Substitutions in a nanobody designed against methyltransferase-like protein 5

The starting design is a nanobody (VHH) that sits against methyltransferase-like protein 5 from Oligohymenophorea, using both its CDR loops and its framework. All structures and effects described here are computed, by comparing predicted interfaces, and none is measured.

Target sequence: MDNFDQGEKDKWILEQHLTPPNIAAQCLTQILDIEEDLETKIIGDFGCGTGMLTAGMIYIGARNVIGFEIDTKYAEISNNGLIEKFEDQSMFDIININLKQWNVKCKIFDIVVMNPPFGTKDEGIDSLFLEKAFQSCNGNVYSMHKSSTRKFLMKKAEQYKYEFILLKQIKFPLPKRFNKYHKKDIGYTDVDFILFKPKK

Starting nanobody: EVQLAESGGGLVEPGGSLRLSCAASGRIFSILLMGWGRQAPGKQRELVATIASNGDTNYVDSVKGRFTISRDNAKNTVYLQMNSLKPEDTAVYYCNAIVKFADGSKLFSWGQGTQVTVSS

Here is the predicted structure of the unmutated complex.
Amino acid sequence: MDNFDQGEKDKWILEQHLTPPNIAAQCLTQILDIEEDLETKIIGDFGCGTGMLTAGMIYIGARNVIGFEIDTKYAEISNNGLIEKFEDQSMFDIININLKQWNVKCKIFDIVVMNPPFGTKDEGIDSLFLEKAFQSCNGNVYSMHKSSTRKFLMKKAEQYKYEFILLKQIKFPLPKRFNKYHKKDIGYTDVDFILFKPKK
Amino acid sequence: EVQLAESGGGLVEPGGSLRLSCAASGRIFSILLMGWGRQAPGKQRELVATIASNGDTNYVDSVKGRFTISRDNAKNTVYLQMNSLKPEDTAVYYCNAIVKFADGSKLFSWGQGTQVTVSS
């Protein structure tokens, strides 16, 4: 840990857990089965990290995906990676911003996808991301959360007039280098992949 | 298609003011959101201010109290009044909009950008 740089320390404090490709693929398959006409929709990826879900949404047919990321290095990595993968750069935008500071109450997104911080270090940050999505989205919200928060999030969804639908429970890896409290091999936590569907 | 045309950028001394404007044109049914982003050299683009169709505004903390966003719905135009400018405000400023088309589809679009330089 003596060689741990400030960027990695900041990521640990912010609980930035990148979405593994195999987990992203499982989630995207479910989204593809549920959603229609992705090419005509504006999609938000809240806390996009290195852009795994942003790229994945484009692969399954989305053509207007906006990633939001607080970490400048991750925002650069995701933008550069997307530029390398896709010729049509009008299909995505990566915006460096702290979502805590941005209160959009206009329903501008048709879909929001996210793997937000789990809230272990910053209590309530996962539900804050969810609230931002509910306030700015007029369609489905897809999000990953610790299974231990399920009942709380069900109540939150009801408050915002969203239906809570558990799509899948996933064993999510927690890399040793980003979790100093786990001094052994890679740990796992139970994560819910949830569809929040707006009620009529 | 949507075109966003910015104007009003330039060189200004610290403490000075500039007013940016941006007109949206094209086959637009309605405009859900207009705003301004900026990109400083070596940095990722950030949103600066937005104004929704219902008049709600948002600002990033670094510009609150100094910048004011407004819109003229009749002209499909957004303005950014920038006061008390600082060297760290130096960036290319991009107009943005979320537009809705008659078929119900939506698009998030950026303008070409206008340079704002704050230096003595």
């Amino acid at each position: 840990m003596d060689n741990f740089d400030q960027g990695e320390k900041d990521k640990w404090i912010l609980e930035q857990h990148l979405t593994p490709p195999n987990i992203a693929a499982q989630c995207l398959t479910q989204i593809l089965d549920i959603e229609e006409d992705l090419e005509t929709k504006i999609i938000g990826d809240f806390g996009c990290g290195t852009g795994m879900l942003t790229a994945g949404m484009i692969y399954i047919g989305a053509r207007n995906v906006i990633g939001f990321e607080i970490d400048t290095k991750y925002a650069e990595i995701s933008n550069n990676g997307l530029i390398e993968k896709f010729e049509d750069q009008s299909m995505f935008d990566i915006i460096n911003i702290n979502l805590k500071q941005w209160n959009v109450k206009c329903k501008i997104f048709d879909i929001v996808v996210m793997n937000p911080p789990f809230g272990t270090k910053d209590e309530g940050i996962d539900s804050l991301f969810l609230e931002k999505a509910f306030q700015s989205c007029n369609g489905n919200v897809y999000s990953m959360h610790k299974s231990s928060t399920r009942k709380f999030l069900m109540k939150k969804a009801e408050q915002y007039k969203y239906e809570f639908i558990l799509l899948k429970q996933i064993k999510f890896p927690l890399p040793k280098r980003f979790n100093k409290y786990h001094k052994k091999d890679i740990g796992y936590t139970d994560v819910d992949f949830i569809l929040f569907k707006p009620k009529k | 298609e949507v075109q966003l045309a910015e104007s009003g950028g330039g060189l200004v001394e610290p403490g000075g003011s500039l007013r940016l404007s941006c007109a949206a044109s094209g086959r637009i049914f309605s405009i859900l959101l207009m705003g301004w982003g900026r990109q400083a050299p070596g940095k990722q683009r950030e949103l600066v201010a937005t104004i929704a169709s219902n008049g709600d505004t948002n600002y990033v903390d670094s510009v609150k109290g100094r910048f004011t966003i407004s819109r003229d719905n009749a002209k499909n135009t957004v303005y950014l009044q920038m006061n008390s400018l600082k060297p760290e405000d130096t960036a290319v400023y991009y107009c943005n909009a979320i537009v809705k088309f008659a078929d119900g589809s939506k698009l998030f679009s950026w303008g070409q950008g206008t340079q704002v330089t704050v230096s003595s």

Residues are numbered sequentially along each chain, without an antibody numbering scheme. In CDR3, the binder's I98 packs on target I42 and I108, F108 packs on target I42 and I66, and K106 lies against target I42 while forming a salt bridge with D110. L33 in CDR1 also meets target I108, and N58 in CDR2 contacts target W102 and N103. From the framework, Q44 rests on target A75 and N79 and L47 on I95 and I97, while D61 and W110 hydrogen-bond to target Q101 and D93, respectively.

Each round makes one substitution in the binder and compares it with the baseline, the best design up to that point.

Round 1. K106->L, in CDR3, has a strongly negative predicted effect. The lysine lays its aliphatic stem against target I42 and pairs its charged tip with target D110. Leucine remains hydrophobic but is shorter and cannot form the salt bridge, which probably explains why the variant has no reliable binding pose. The starting design remains the baseline.

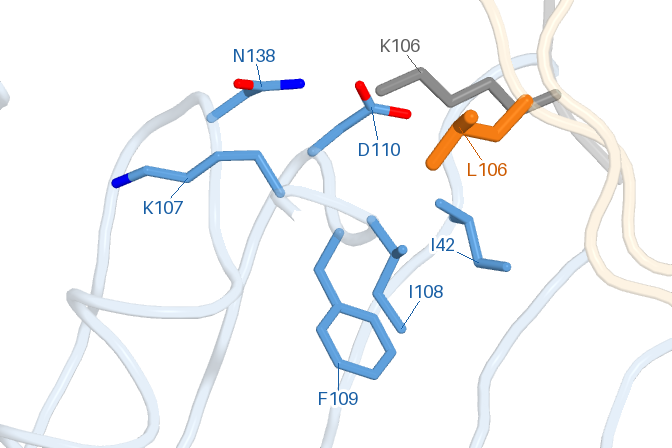
K106->L is shown with the old side chain in gray, the new one in orange, and target residues including I42, I108 and D110 in blue. In every panel, a dashed line is a polar contact in that particular model; the text goes by what most predictions agree on, which may be fewer bonds.

Round 2. L107->V, at the next CDR3 position, is predicted to be tolerated. Leucine only grazes target I42 and N64, and the smaller valine grazes N64 alone, so there seems to be little to lose here. Elsewhere, the binder's K106 gains a hydrogen bond to the backbone of target I108 and its F108 gains packing on target D93 and I95, while L33 loses contact with target I108. With no net advantage, the substitution is not carried forward.

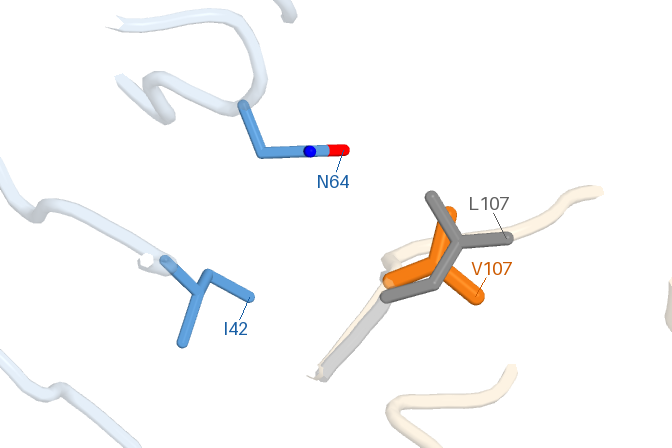
L107->V is shown beside target I42 and N64.

Round 3. The CDR3 substitution I98->L is predicted to be damaging. Isoleucine packs on target I42 and I108, whereas the leucine variant cannot be placed on the target with confidence. The two side chains have the same size and similar hydrophobicity but branch at different carbons, which suggests that the fit depends on shape. I98 stays.

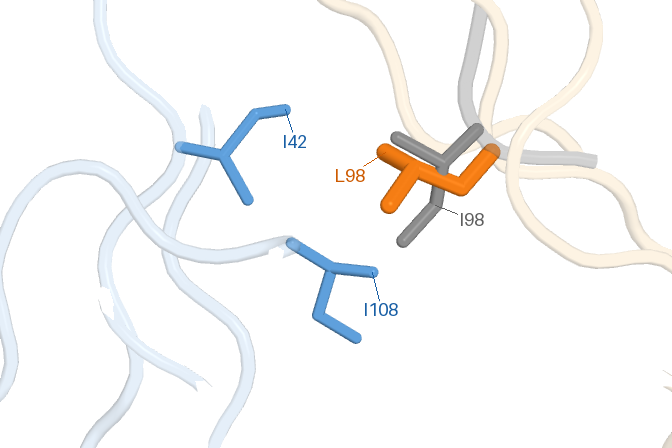
I98->L is shown with target I42 and I108.

Round 4. For L33->F, in CDR1, the predicted effect is neutral. Phenylalanine packs on target I108 as leucine does, and the binder's F108 picks up contact with target D93. The site apparently has room for a larger nonpolar side chain but does not reward it, and the baseline is unchanged.

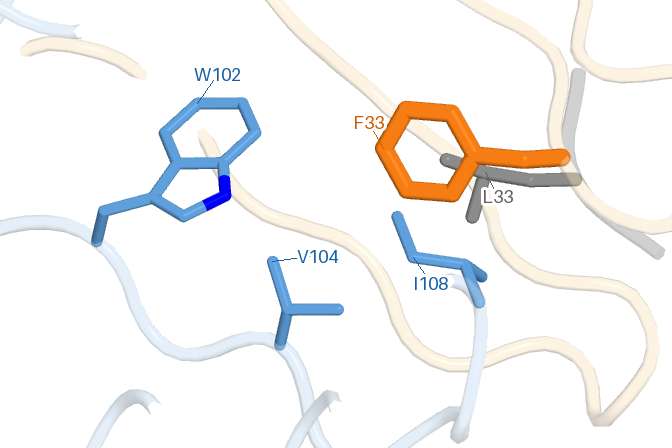
L33->F is shown near target W102, V104 and I108.

Round 5. I98->D, in CDR3, is predicted to be severely damaging. The packing of isoleucine on target I42 and I108 gives way to an uncertain pose. A carboxylate among these nonpolar side chains would have to shed water with no positive partner to compensate, a likely reason that it fares worse than leucine. The substitution is discarded.

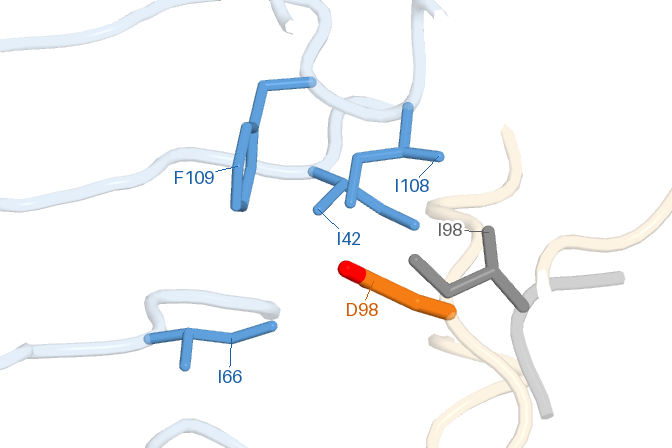
The I98->D variant is laid onto the earlier design's pose, with target I42, I66, I108 and F109 drawn.

Round 6. With F108->Y, also in CDR3, the predicted effect is strongly negative. Phenylalanine rests on I42 and I66, which lie in strands of the target, but no dependable arrangement emerges for tyrosine. The only difference is a hydroxyl at the far end of the ring, which may land where it lacks room or a hydrogen-bond partner. The baseline keeps F108.

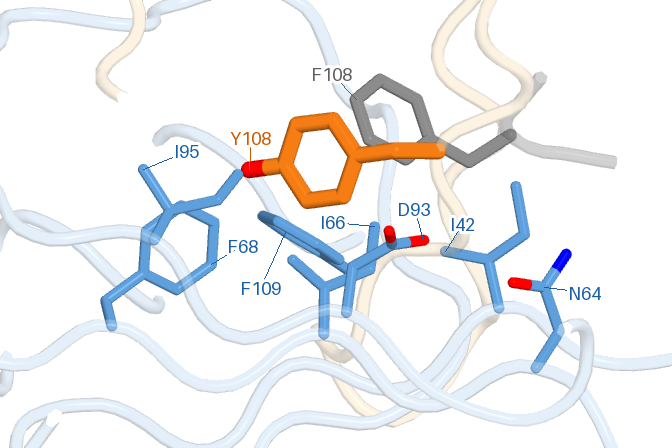
The F108->Y variant is superimposed on the earlier design's pose, near target I42, I66, D93 and I95.

Round 7. L33->H, in CDR1, is predicted to be highly damaging and is dropped. Leucine packs on target I108, while the histidine variant has no well-defined pose. Since phenylalanine fits here, the polarity of histidine is a more plausible cause than its size. The loss of packing alone would not explain the result, because the same contact disappears in round 2 without a net penalty.

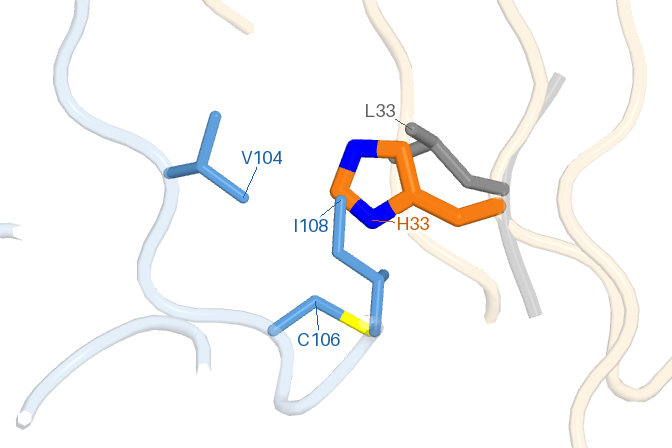
The L33->H variant is laid onto the earlier design's pose, beside target V104, C106 and I108.

Round 8. The predicted effect of K106->Y, in CDR3, is negative and large. Lysine's contacts with target I42 and D110 are replaced by no dependable interface. Tyrosine could in principle donate a hydrogen bond to an aspartate, but a rigid, neutral ring appears to be a poor stand-in for a flexible, charged chain. K106 is retained.

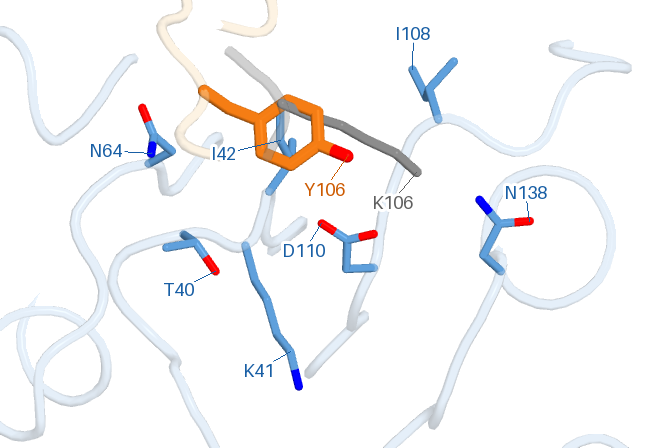
K106->Y is shown among target T40, I42, N64, I108 and D110.

Round 9. K106->W, at the same CDR3 position, is predicted to be severely damaging. Tryptophan offers a broad surface that might cover target I42, but it cannot supply lysine's salt bridge to target D110, and the placement of the binder becomes uncertain. Uncharged replacements of quite different sizes now share this outcome, which points to the charge as the missing feature. The baseline stands.

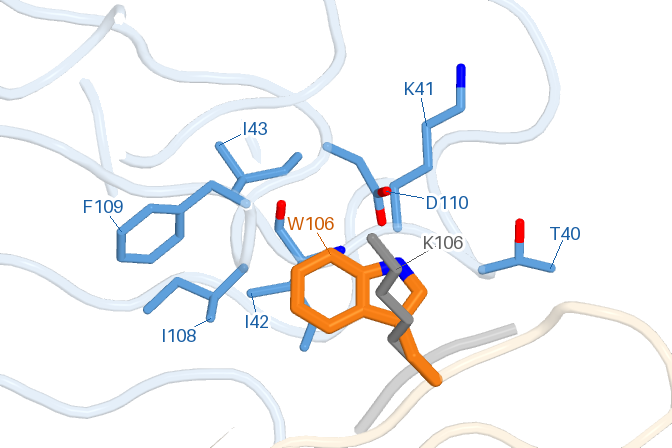
The F108-containing K106->W variant is laid onto the earlier design's pose, with target T40, I42, I108 and D110 drawn.

Round 10. F108->V, in CDR3, has a strongly negative predicted effect. Phenylalanine spans target I42 and I66, whereas the valine variant settles into no trustworthy pose. Valine is nonpolar but much shorter, and probably leaves this patch poorly covered. It is not kept.

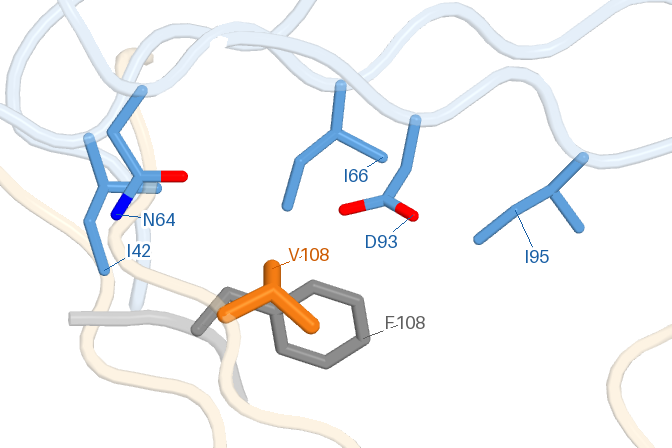
The F108->V variant is placed on the earlier design's pose, near target I42, I66 and I95.

Round 11. K100->E, a charge reversal in CDR3, is predicted to be highly damaging. The lysine has no persistent contact with the target, yet the glutamate variant lacks a reliable pose, so the contacts do not explain the result. A change in loop conformation or in longer-range electrostatics is possible. The baseline keeps K100.

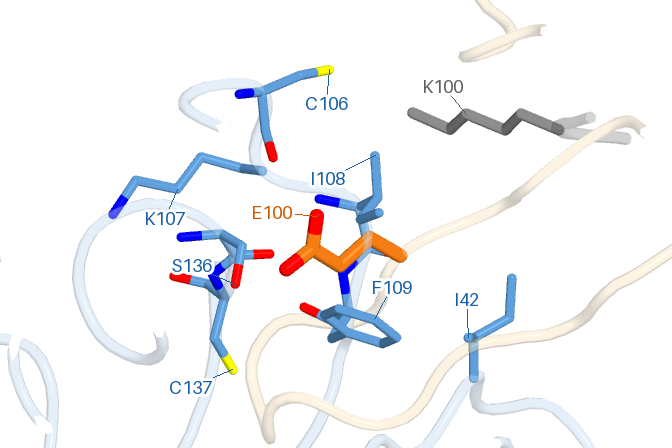
The K100->E variant is laid onto the earlier design's pose, with target I42, K107, I108 and F109 among the residues drawn.

Round 12. F108->W, in CDR3, has a strongly positive predicted effect. Tryptophan keeps phenylalanine's packing on target I42 and I66, extends it to I95, and adds a hydrogen bond to target D93, although the binder's L33 loses contact with target I108. The indole seems to suit a nonpolar patch with an acidic edge, since it combines a wide face with an NH donor. Tyrosine also carries a donor, so the position of that group and the shape of the ring probably matter. This variant becomes the baseline.

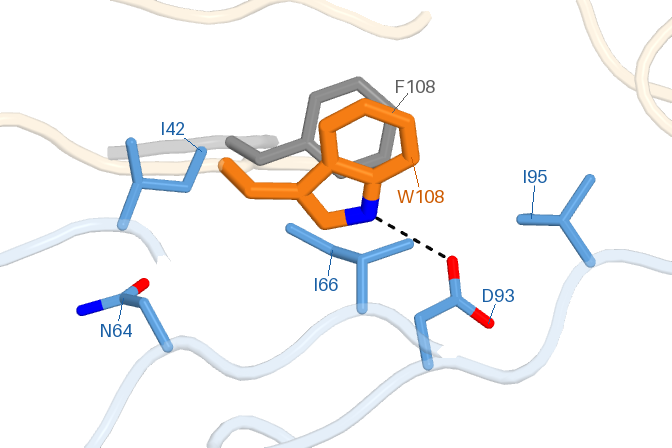
F108->W is shown with target I42, I66, D93 and I95.

Round 13. Against the new baseline, L32->F in CDR1 is predicted to be severely damaging. In that baseline, L32 packs on target I108. In the variant, the whole binder adopts a different pose and phenylalanine packs on target T29 instead. The ring may be too bulky for the original arrangement, even though the neighbouring position accepts one in round 4. L32 stays.

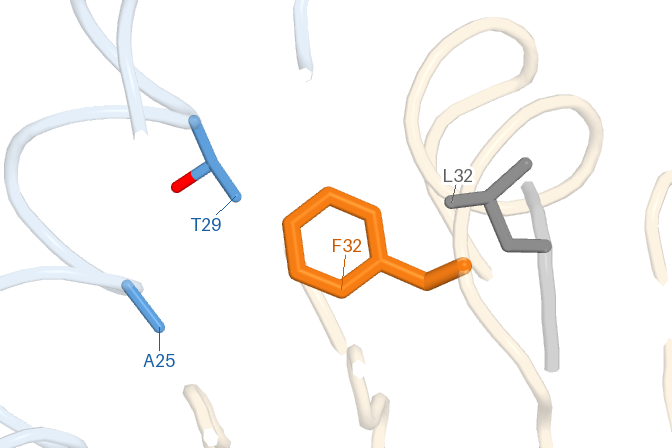
L32->F is shown with the old binder laid onto the new pose, near target A25 and T29.

Round 14. For I98->F, in CDR3, the predicted effect is strongly negative. Phenylalanine still packs on target I42 and I108, but its neighbours suffer: the binder's L32 loses target I108, and its W108 loses target I42 and I95. Added packing of L47 on target I97 does not make up for this. The larger ring seems to preserve its own contacts by displacing those around it, and it is not adopted.

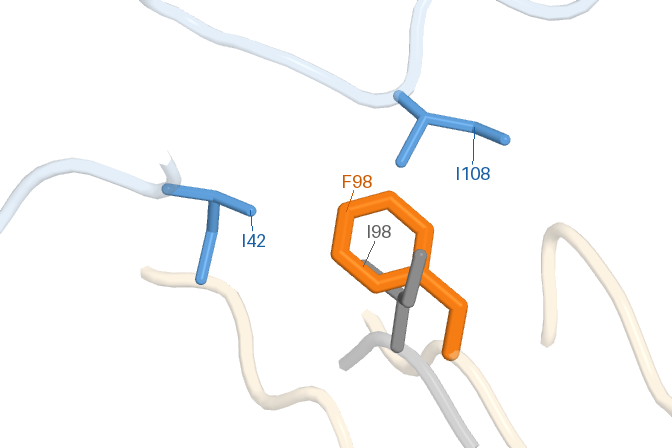
I98->F is shown against target I42 and I108.

Round 15. I98->R is predicted to be highly damaging. A long, charged side chain replaces the CDR3 isoleucine that packs on target I42 and I108, and the binder can no longer be positioned with confidence. Together with the leucine, aspartate and phenylalanine variants, this suggests a snug nonpolar site that accepts neither sign of charge and is particular about shape. The baseline is unchanged.

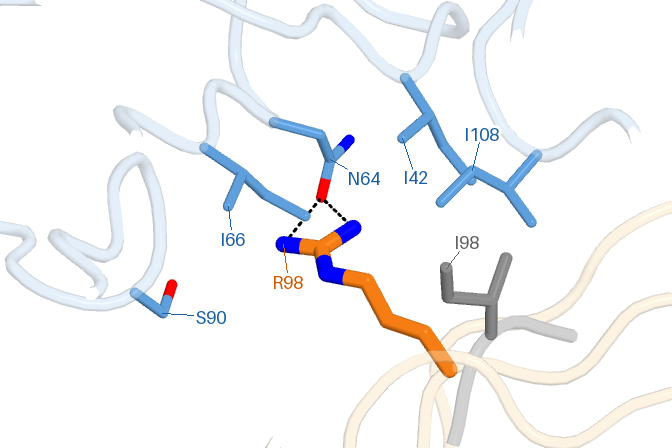
I98->R is shown with target I42, N64, I66 and I108.

Round 16. K106->R, in CDR3, has a negative predicted effect. Arginine preserves the salt bridge with target D110, the packing on I42 and the hydrogen bond to the backbone of I108, and it adds a bond to the backbone of target K107. However, it loses lysine's packing on D110 and a backbone-to-backbone hydrogen bond with target T40. Keeping the charge may explain why the penalty is milder than those of the uncharged replacements, while the broader guanidinium group may shift the loop. Lysine is retained.

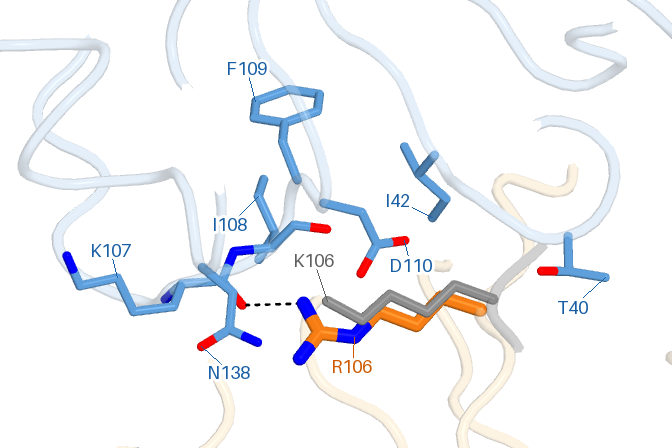
K106->R is shown among target T40, I42, K107, I108 and D110.

Round 17. N58->Y, in CDR2, is predicted to be advantageous. Asparagine packs on target W102 and N103 and hydrogen-bonds to the backbone of N103. Tyrosine gives up N103 and instead packs on target I97, Q101 and W102, while the binder's W108 loses contact with target I42. Broader coverage of this partly nonpolar surface by an aromatic ring appears to outweigh the losses. The new baseline carries both W108 and Y58.

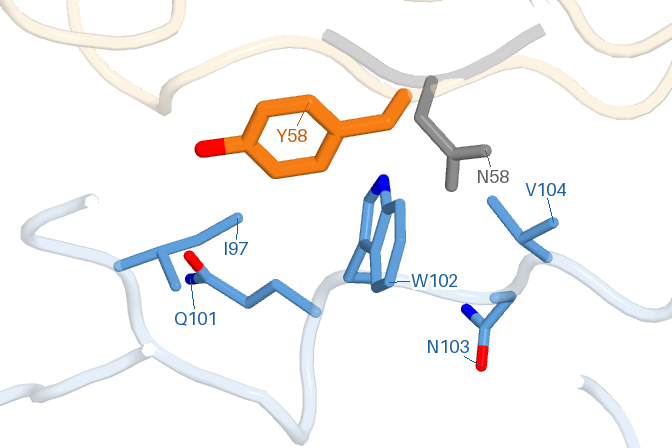
N58->Y is shown with target I97, Q101, W102 and N103.

Round 18. The predicted effect of D56->I, in CDR2, is strongly negative. Aspartate hydrogen-bonds to the backbone of target K105, whereas isoleucine cannot and only brushes target N103. The binder's L47 and W108 gain packing on target W102, and W108 also reaches F68, but W108 loses its hydrogen bond to target D93. The binder's L32 and S105 also lose contact with target I108 and T40, respectively. D56 thus appears to be a polar anchor that helps align the wider interface, and it is kept.

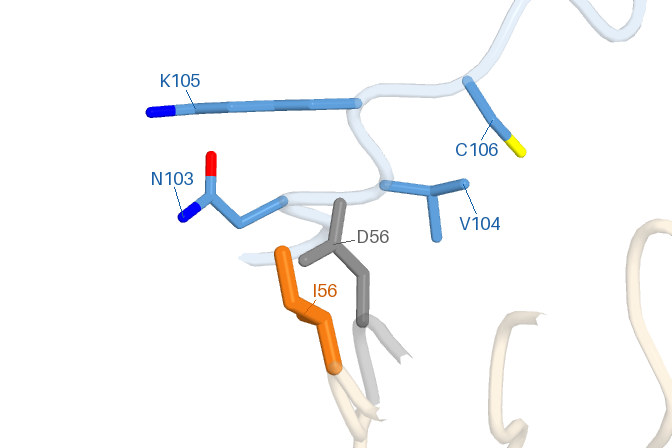
D56->I is shown beside target N103, V104, K105 and C106.

The best design overall is that of round 17, which combines F108->W and N58->Y. Its predicted advantage over the starting design is large, and its interface is modelled with confidence.

Final nanobody: EVQLAESGGGLVEPGGSLRLSCAASGRIFSILLMGWGRQAPGKQRELVATIASNGDTYYVDSVKGRFTISRDNAKNTVYLQMNSLKPEDTAVYYCNAIVKFADGSKLWSWGQGTQVTVSS

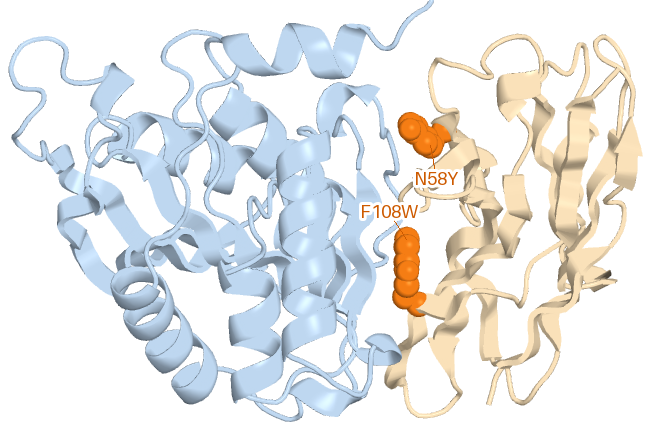
The final complex is shown with the target in pale blue, the binder in pale orange, and the side chains that differ from the start as orange spheres.

The predictions favor a binder that covers this target's nonpolar surface closely and meets the polar groups at its edges, with CDR3 carrying much of the interface. Position 108 does best with tryptophan, which in the final design packs on target I66 and I95 and hydrogen-bonds to D93. Position 98 favors isoleucine against target I42 and I108, and position 106 favors lysine, reaching across target I42 to D110. In CDR2, the preferred residues are a tyrosine at 58, over target I97, Q101 and W102, and an aspartate at 56, bonded to the backbone of target K105. In CDR1, leucine suits position 32, next to target I108. The framework contacts of Q44, R45, L47, D61 and W110 complete the modelled interface but are untested.

There is some latitude for nonpolar exchanges at binder positions 33 and 107, though no predicted gain. The predictions disfavor charge, extra bulk or altered branching at 98, loss of the positive charge at 106 (and, less severely, arginine there), and valine or tyrosine at 108. They also weigh against phenylalanine at 32, histidine at 33, isoleucine at 56 and glutamate at 100, even though K100 makes no lasting contact with the target.